A phenylalanine just ahead of a glycine tail marks the binding site on this target, a sulfur carrier protein from Sulfobacillus thermosulfidooxidans. Beside it lies a nonpolar patch with charged residues around its rim.

The target sequence is: MRLIINGEPRDLPNVRTVKEMLDVLGVDHQTVAVMVNGEIIGRTDFDQAQVQESHTVEIVRFVGGG

The 88-residue minibinder starts as: SEEIGRLIIRALKRIIKRIEAGRDSYGGVIPKEKARELLERVDSMPVNPEDIEELIEELLRAVKNPRYRRRLDNLYEYLQEEKREQAQ

Computed backbone of the complex, before any changes:
């Protein structure tokens, strides 16, 4: 699946959800905010929120990272 | 650090644009001229957590569409998390 992540195209295998995307990218889901195609995704929705071919995704880290 | 604030501002702008276009027809009442004023405000808004919080609260008082309200709640929670992280 190809996504545009933070303005850059990325090919990610076997990704359907935001949580799966973050796992493949090696990103701790507790440290970021995510927006998919202009819709903000709440952290409790990461497991169910889907990404699709050519979606734009913004992944932004919080300051302290906890 | 300002990236969370900028993300939230972009998300708020999209919600306001949809309201201006009449996409909040769930009985929410923000007049189109008020929506235009909000868009101008958000386009010039500095990345200031207190100003962003006031805008979210203003929108939550006016917007009735449950999908927009859920998005606003998510933005509010992300803003509160950023504020807590900055305070450490």
């Amino acid at each position: 699946m190809r996504l545009i992540i933070n303005g850059e195209p990325r090919d990610l295998p076997n990704v359907r959800t935001v949580k799966e995307m973050l796992d493949v990218l090696g990103v701790d889901h507790q440290t970021v905010a995510v927006m998919v195609n202009g819709e903000i995704i709440g952290r409790t929705d990461f497991d169910q929120a889907q990404v699709q071919e050519s979606h734009t995704v913004e992944i932004v880290r919080f300051v302290g990272g906890g | 650090s300002e990236e969370i604030g900028r993300l939230i501002i972009r998300a708020l702008k999209r919600i306001i644009k949809r309201i201006e276009a009449g996409r909040d027809s769930y009985g929410g009442v923000i007049p189109k001229e008020k929506a235009r004023e909000l868009l101008e405000r958000v386009d010039s808004m500095p990345v200031n957590p207190e100003d962003i919080e006031e805008l979210i609260e203003e929108l939550l008082r006016a917007v009735k569409n449950p999908r927009y309200r859920r998005r606003l709640d998510n933005l509010y929670e992300y803003l509160q998390e950023e504020k807590r992280e900055q305070a450490q």

That phenylalanine is the target's F62, and the binder meets it and the neighboring patch with helices 1 and 4. Each step mutates the baseline, meaning the best design so far. All structures and binding effects described here are predicted by computation, not measured.

## Step 1: R10H

R10, on binder helix 1, forms a salt bridge with the target's E58. Can histidine take its place?

The mutation is computed to be strongly unfavorable, and no reliable binding arrangement emerges. Histidine is shorter and mostly neutral, so it probably cannot sustain the charge pair.

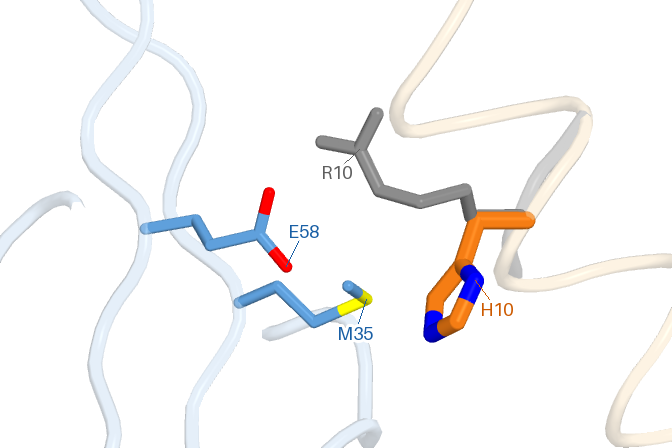
R10H is overlaid on the baseline pose near target M35 and E58, with the old side chain gray, the new one orange and target residues blue. Throughout, dashed lines are the polar contacts of just the one model drawn; the description keeps to bonds found in a majority of the models.

## Step 2: R71W+N74S

On binder helix 4, R71 lies against target E39 and forms a salt bridge with it, while N74 touches target G42. What do tryptophan and serine do here?

This variant is expected to be a much weaker binder, and its placement is uncertain. A bulky ring or a shortened side chain could be responsible, but the effects cannot be separated.

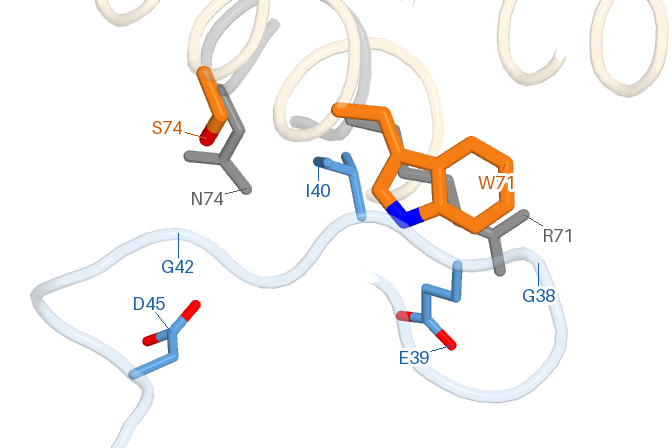
R71W+N74S is overlaid on the baseline pose near target E39, I40 and G42.

## Step 3: I4E

The binder's I4, on helix 1, nestles against target V60, R61 and F62. How does glutamate fare there?

It is computed to be highly unfavorable, leaving no trustworthy model of the complex. Despite the nearby target arginine, burying a charge beside valine and phenylalanine is likely costly.

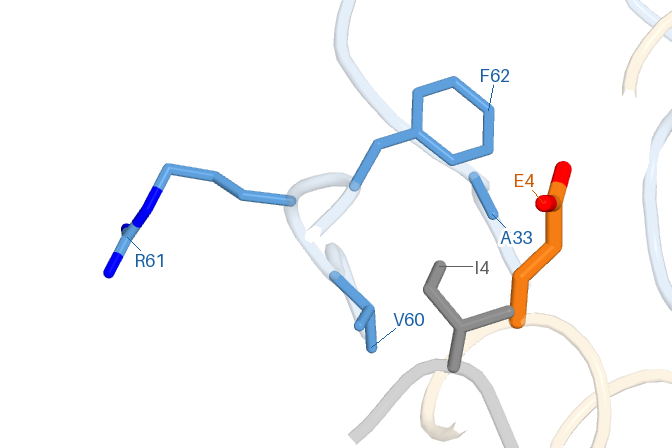
I4E is shown with target V60, R61 and F62.

## Step 4: R71M

What happens if the binder's R71 becomes methionine, which cannot form its salt bridge to target E39?

Predicted binding is about the same, so the baseline stays. M71 rests against target E39 and I40, while binder R67 picks up a salt bridge to E39, which may compensate.

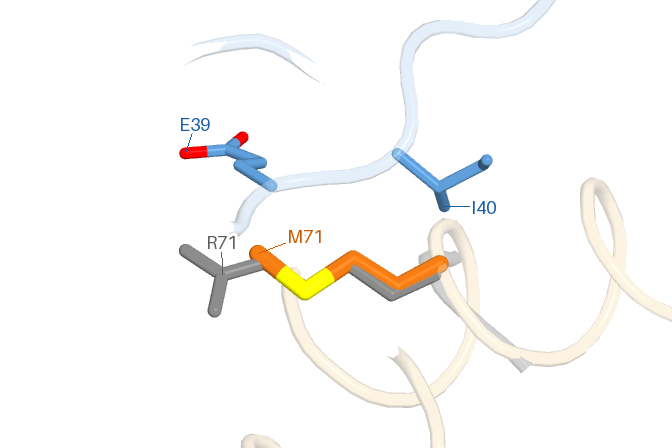
R71M is shown with target E39 and I40.

## Step 5: E82L

E82, on binder helix 4, contacts target F62 and V63 and hydrogen bonds to the V63 backbone. Does leucine suit these neighbors?

The mutation is computed to be roughly neutral and is not kept. L82 only grazes F62, and binder Q86 loses touch with V63. New contacts, from binder E3 to target V60 and binder Y78 to target R43, may offset the losses.

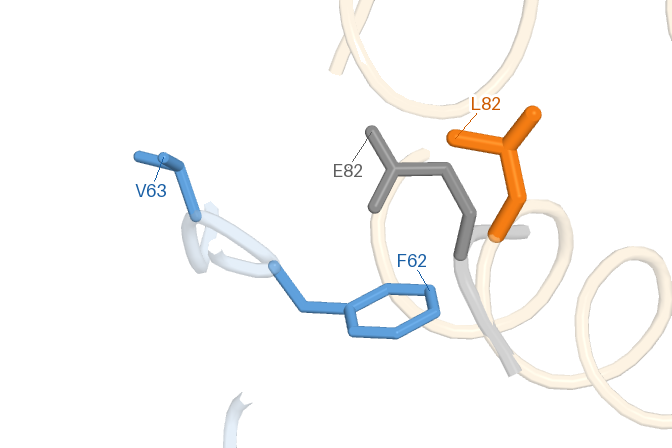
E82L is shown with target F62 and V63.

## Step 6: R14H+E85R

R14, on binder helix 1, touches target G38 and hydrogen bonds to its backbone. E85, on helix 4, only brushes target F62, G64 and G65. What follows from changing both?

The pair is computed to be favorable and joins the baseline. H14 still touches G38, without the hydrogen bond. R85 lies against target F62 and V63 and bonds to the target's Q30 backbone, while binder Y78 gains a hydrogen bond to the target's R43 backbone. Arginine's long stem and polar tip plausibly help, though neither mutation is tested alone.

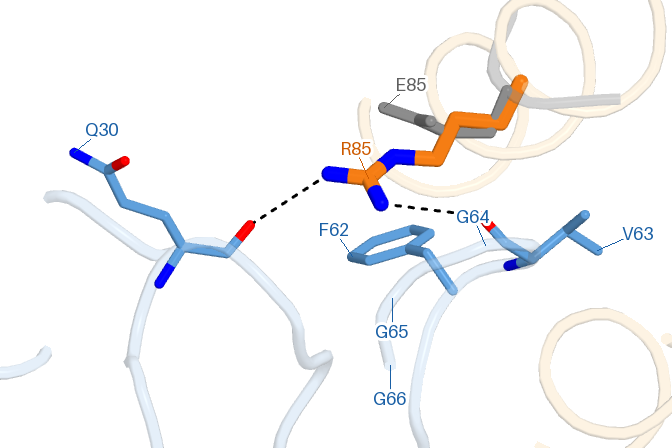
E85R is shown with target Q30, F62, V63 and the glycine tail.

## Step 7: L7F

L7, on binder helix 1, sits among target A33, M35, I40, E58 and V60. How does this patch respond to phenylalanine?

The result is expected to be a weaker binder. F7 keeps all those neighbors and adds target V34, so its contacts do not explain the decline. The ring may shift the binder, as the lost hydrogen bond from binder Y78 to target R43 suggests.

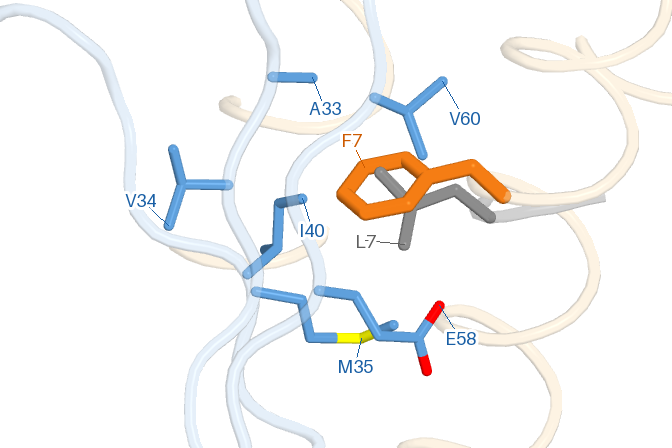
L7F is shown with target A33, V34, M35, I40, E58 and V60.

## Step 8: L75I+E82N

On binder helix 4, L75 touches target I40, and E82 holds target F62 and V63. What do isoleucine and asparagine make of these positions?

Together they are computed to be unfavorable. I75 still meets I40, but N82 reaches only F62, and binder Q86 also lets go of V63. Similar losses are tolerated in step 5, so they may not be the cause; isoleucine's different branching could matter too.

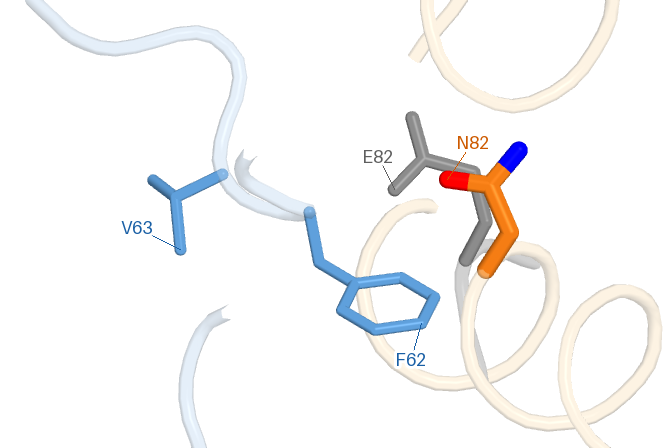
E82N is shown with target F62 and V63.

## Step 9: L7Y

Can tyrosine replace the binder's L7 on the patch around target A33, M35 and I40?

A far weaker binder is expected. Y7 retains target M35, E58 and V60 but loses A33 and I40, and binder H14 leaves target G38. A large ring with a polar hydroxyl probably fits this mostly nonpolar surface poorly.

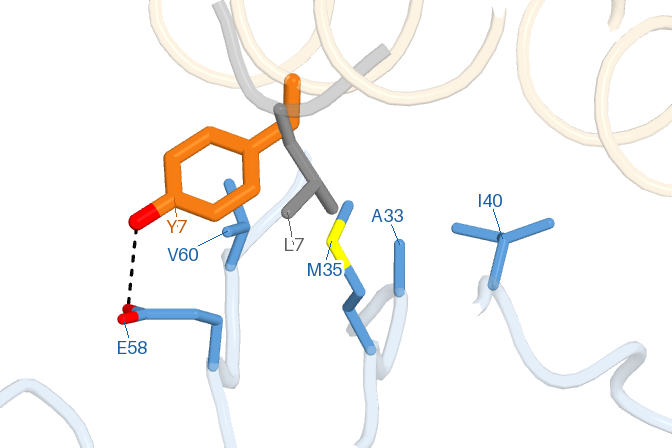
L7Y is shown with target A33, M35, I40, E58 and V60.

## Step 10: Y78I

Y78, on binder helix 4, presses against target A33, I40 and F62 and hydrogen bonds to the backbones of target I41 and R43. What if it becomes isoleucine?

Computed binding hardly changes, and the baseline keeps tyrosine. I78 preserves the nonpolar contacts without the hydrogen bonds, suggesting that packing is this position's main contribution.

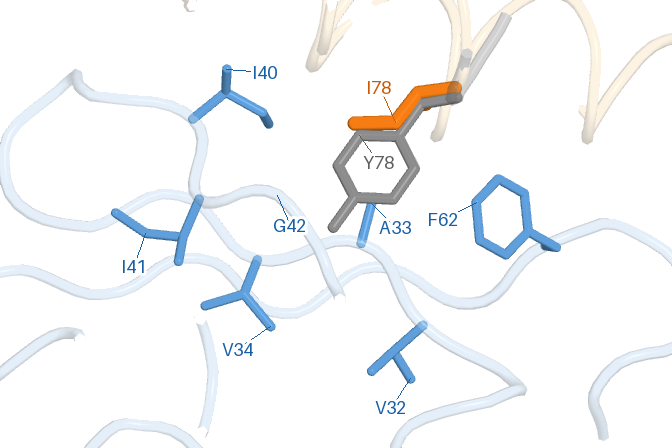
Y78I is shown with target A33, I40, I41 and F62.

## Step 11: R71Y+E81K

The binder's R71 pairs with target E39, and its E81, also on helix 4, touches target F62. How do tyrosine and lysine compare?

They are computed to be strongly unfavorable, with no dependable pose to inspect. Lysine may repel target R43, the salt-bridge partner of E81 in the starting design. A ring at position 71 is also suspect, as in step 2, but neither cause is isolated.

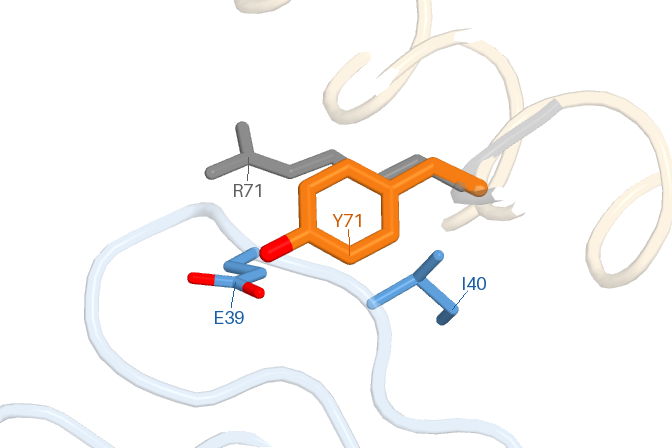
R71Y is overlaid on the baseline pose near target E39 and I40.

## Step 12: N74I

The binder's N74 rests on target G42. What does a nonpolar side chain of similar size do there?

This design is expected to be a stronger binder and becomes the baseline. I74 touches both G42 and target I40, which also gains contact with binder R71 while losing binder L7. Isoleucine probably covers this nonpolar spot better than an amide that prefers water.

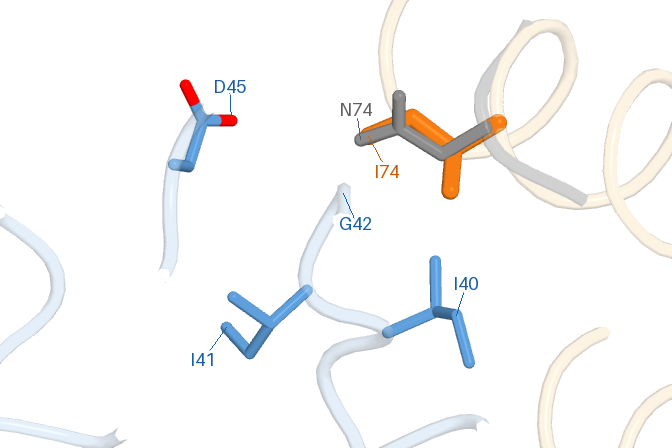
N74I is shown with target I40, I41, G42 and D45.

## Step 13: I4V+Q80M

Binder I4 spans target V60, R61 and F62, whereas Q80, on helix 4, has no consistent target contact. Do valine and methionine make a difference?

The pair is computed to be about neutral and is set aside. V4 touches only F62, and M80 finds no lasting partner. Binder E3 now meets V60, perhaps covering for the smaller residue.

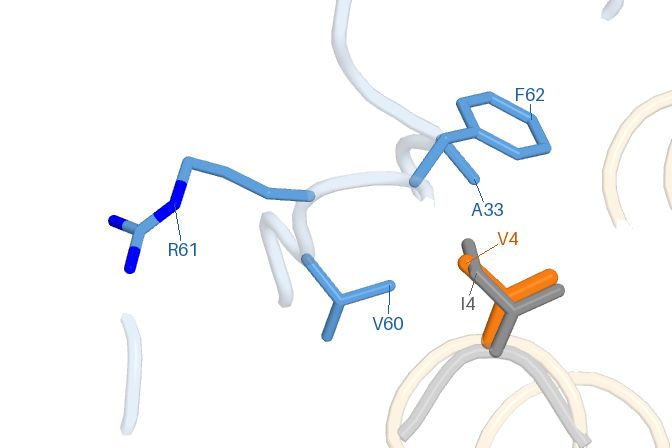
I4V is shown with target V60, R61 and F62.

## Step 14: E81I+R85S

In this baseline, binder E81 touches target F62 and forms a salt bridge with target R43. Binder R85 lies on target F62 and V63 and bonds to the Q30 and V63 backbones. Can isoleucine and serine serve instead?

The combination is computed to be unfavorable. I81 keeps only F62, and S85 keeps only its contact and hydrogen bond with V63. Losing the salt bridge, arginine's reach or both is the likely cost.

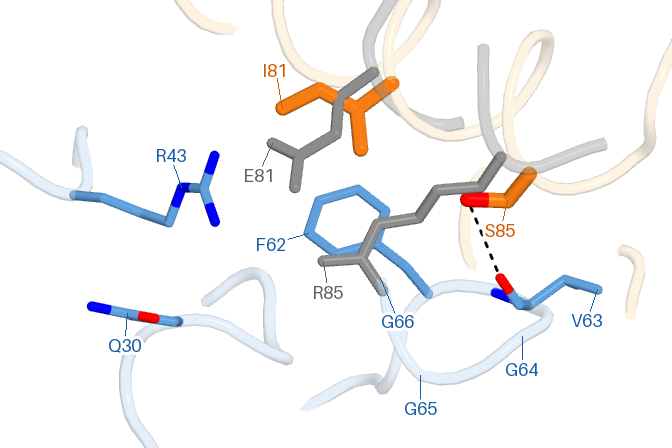
E81I+R85S is shown with target Q30, R43, F62 and V63.

## Step 15: L7F

With I74 in the binder, L7 touches target A33, M35, E58 and V60, but not I40. How does phenylalanine fare in this setting?

Again a weaker binder is expected, although F7 adds target V34 and I40. Binder Y78 keeps its hydrogen bonds this time, so the ring's fit seems a better explanation than the bond lost in step 7.

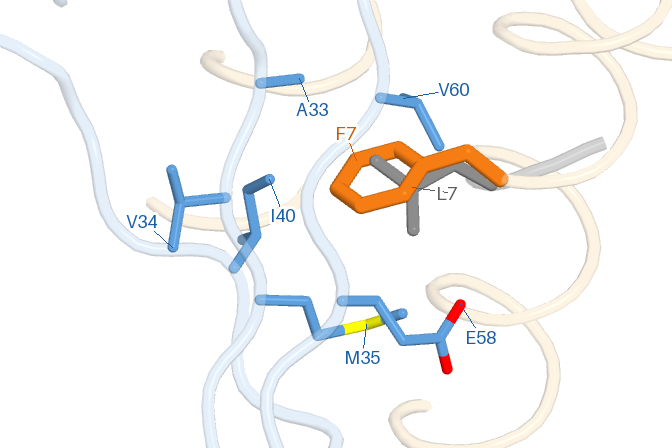
L7F is shown with target A33, V34, M35, I40, E58 and V60.

## Step 16: I4V+L7F

Binder I4 and L7 sit a helical turn apart and share target V60. What if one shrinks while the other grows?

This exchange is computed to be unfavorable. V4 touches target V60 and F62, and F7 makes the same contacts as before. Binder E82 loses target V63, and binder R85 loses its bond to target Q30. Valine apparently does not relieve the ring's poor fit.

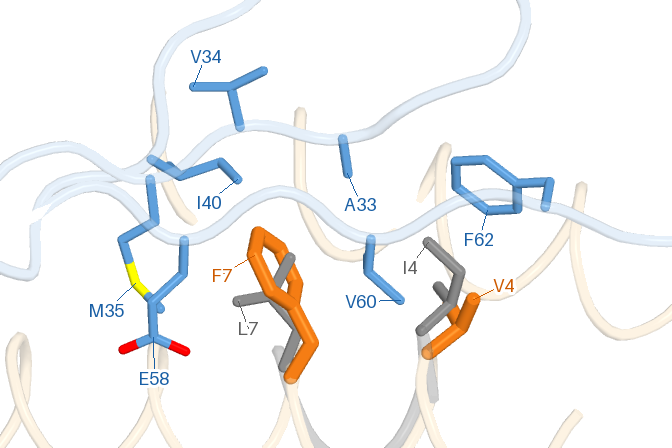
I4V+L7F is shown with target A33, M35, I40, V60 and F62.

## Step 17: I4V+Q86E

Binder I4 contacts target V60 through F62, and Q86, at the end of helix 4, touches target V63. What comes of pairing valine with glutamate?

Binding is expected to be similar, and the baseline holds. V4 keeps only F62, while E86 still touches V63, a contact that seems not to require the amide.

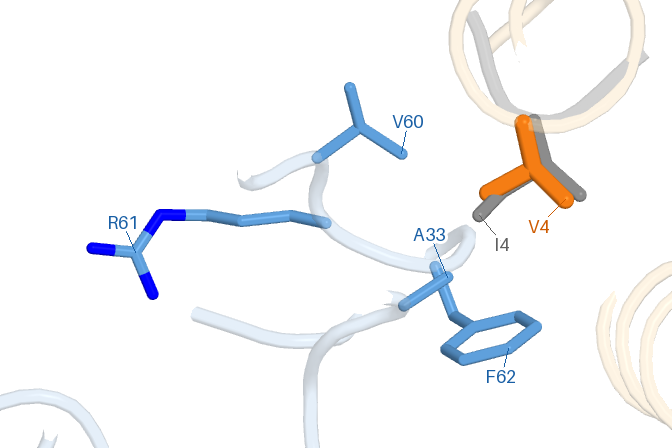
I4V is shown with target A33, V60, R61 and F62.

## Step 18: I4V

What does valine do alone, replacing the binder's I4 against target V60, R61 and F62?

It is computed to be essentially neutral and is not adopted. V4 meets only F62, and binder H14 gains target M35. Taken with step 3, this suggests that nonpolar character matters more here than exact size.

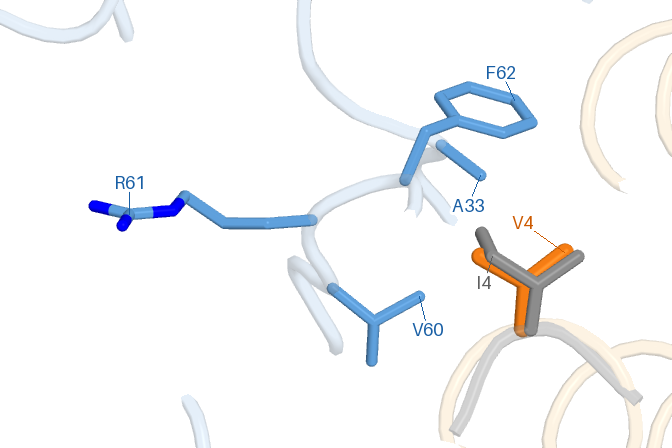
I4V is shown beside target A33, V60, R61 and F62.

## What the target wants

The best design carries R14H+N74I+E85R. Its interface is confidently modelled, and it is expected to be a much stronger binder than the starting design.

Its sequence is: SEEIGRLIIRALKHIIKRIEAGRDSYGGVIPKEKARELLERVDSMPVNPEDIEELIEELLRAVKNPRYRRRLDILYEYLQEEKRRQAQ

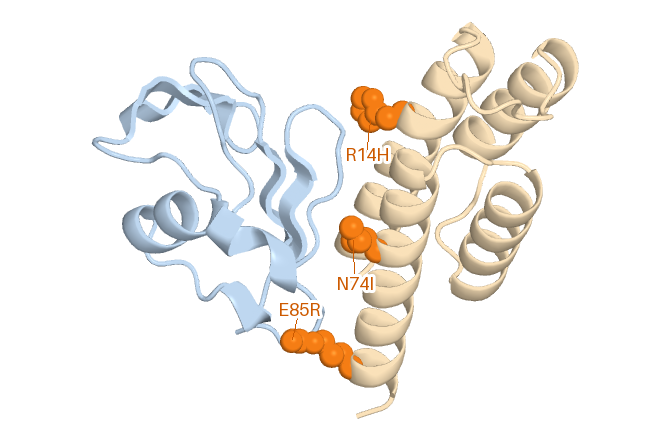
The whole complex is shown with the target pale blue, the binder pale orange and the side chains from R14H+N74I+E85R as orange spheres.

The predictions favor a nonpolar center, with binder positions 4, 7, 74, 75 and 78 covering target A33, M35, I40, V60 and F62. Position 4 accepts isoleucine or valine, and 78 accepts tyrosine or isoleucine. Leucine is preferred over aromatic rings at 7, and isoleucine over asparagine at 74.

Around that center, the favored design pairs binder R10 with target E58, binder R67 and R71 with target E39, binder R70 with target D45, and binder E81 with target R43. Methionine can stand in at 71. Near the target's tail, arginine at 85, favored together with histidine at 14, supplies both packing and backbone hydrogen bonds.

The predictions argue against glutamate at binder position 4, histidine at 10, and phenylalanine or tyrosine at 7, even when a ring adds contacts. Rings at 71, loss of the acid at 81, serine at 74 or 85, and L75I+E82N also call for caution, though that evidence comes only from paired mutations.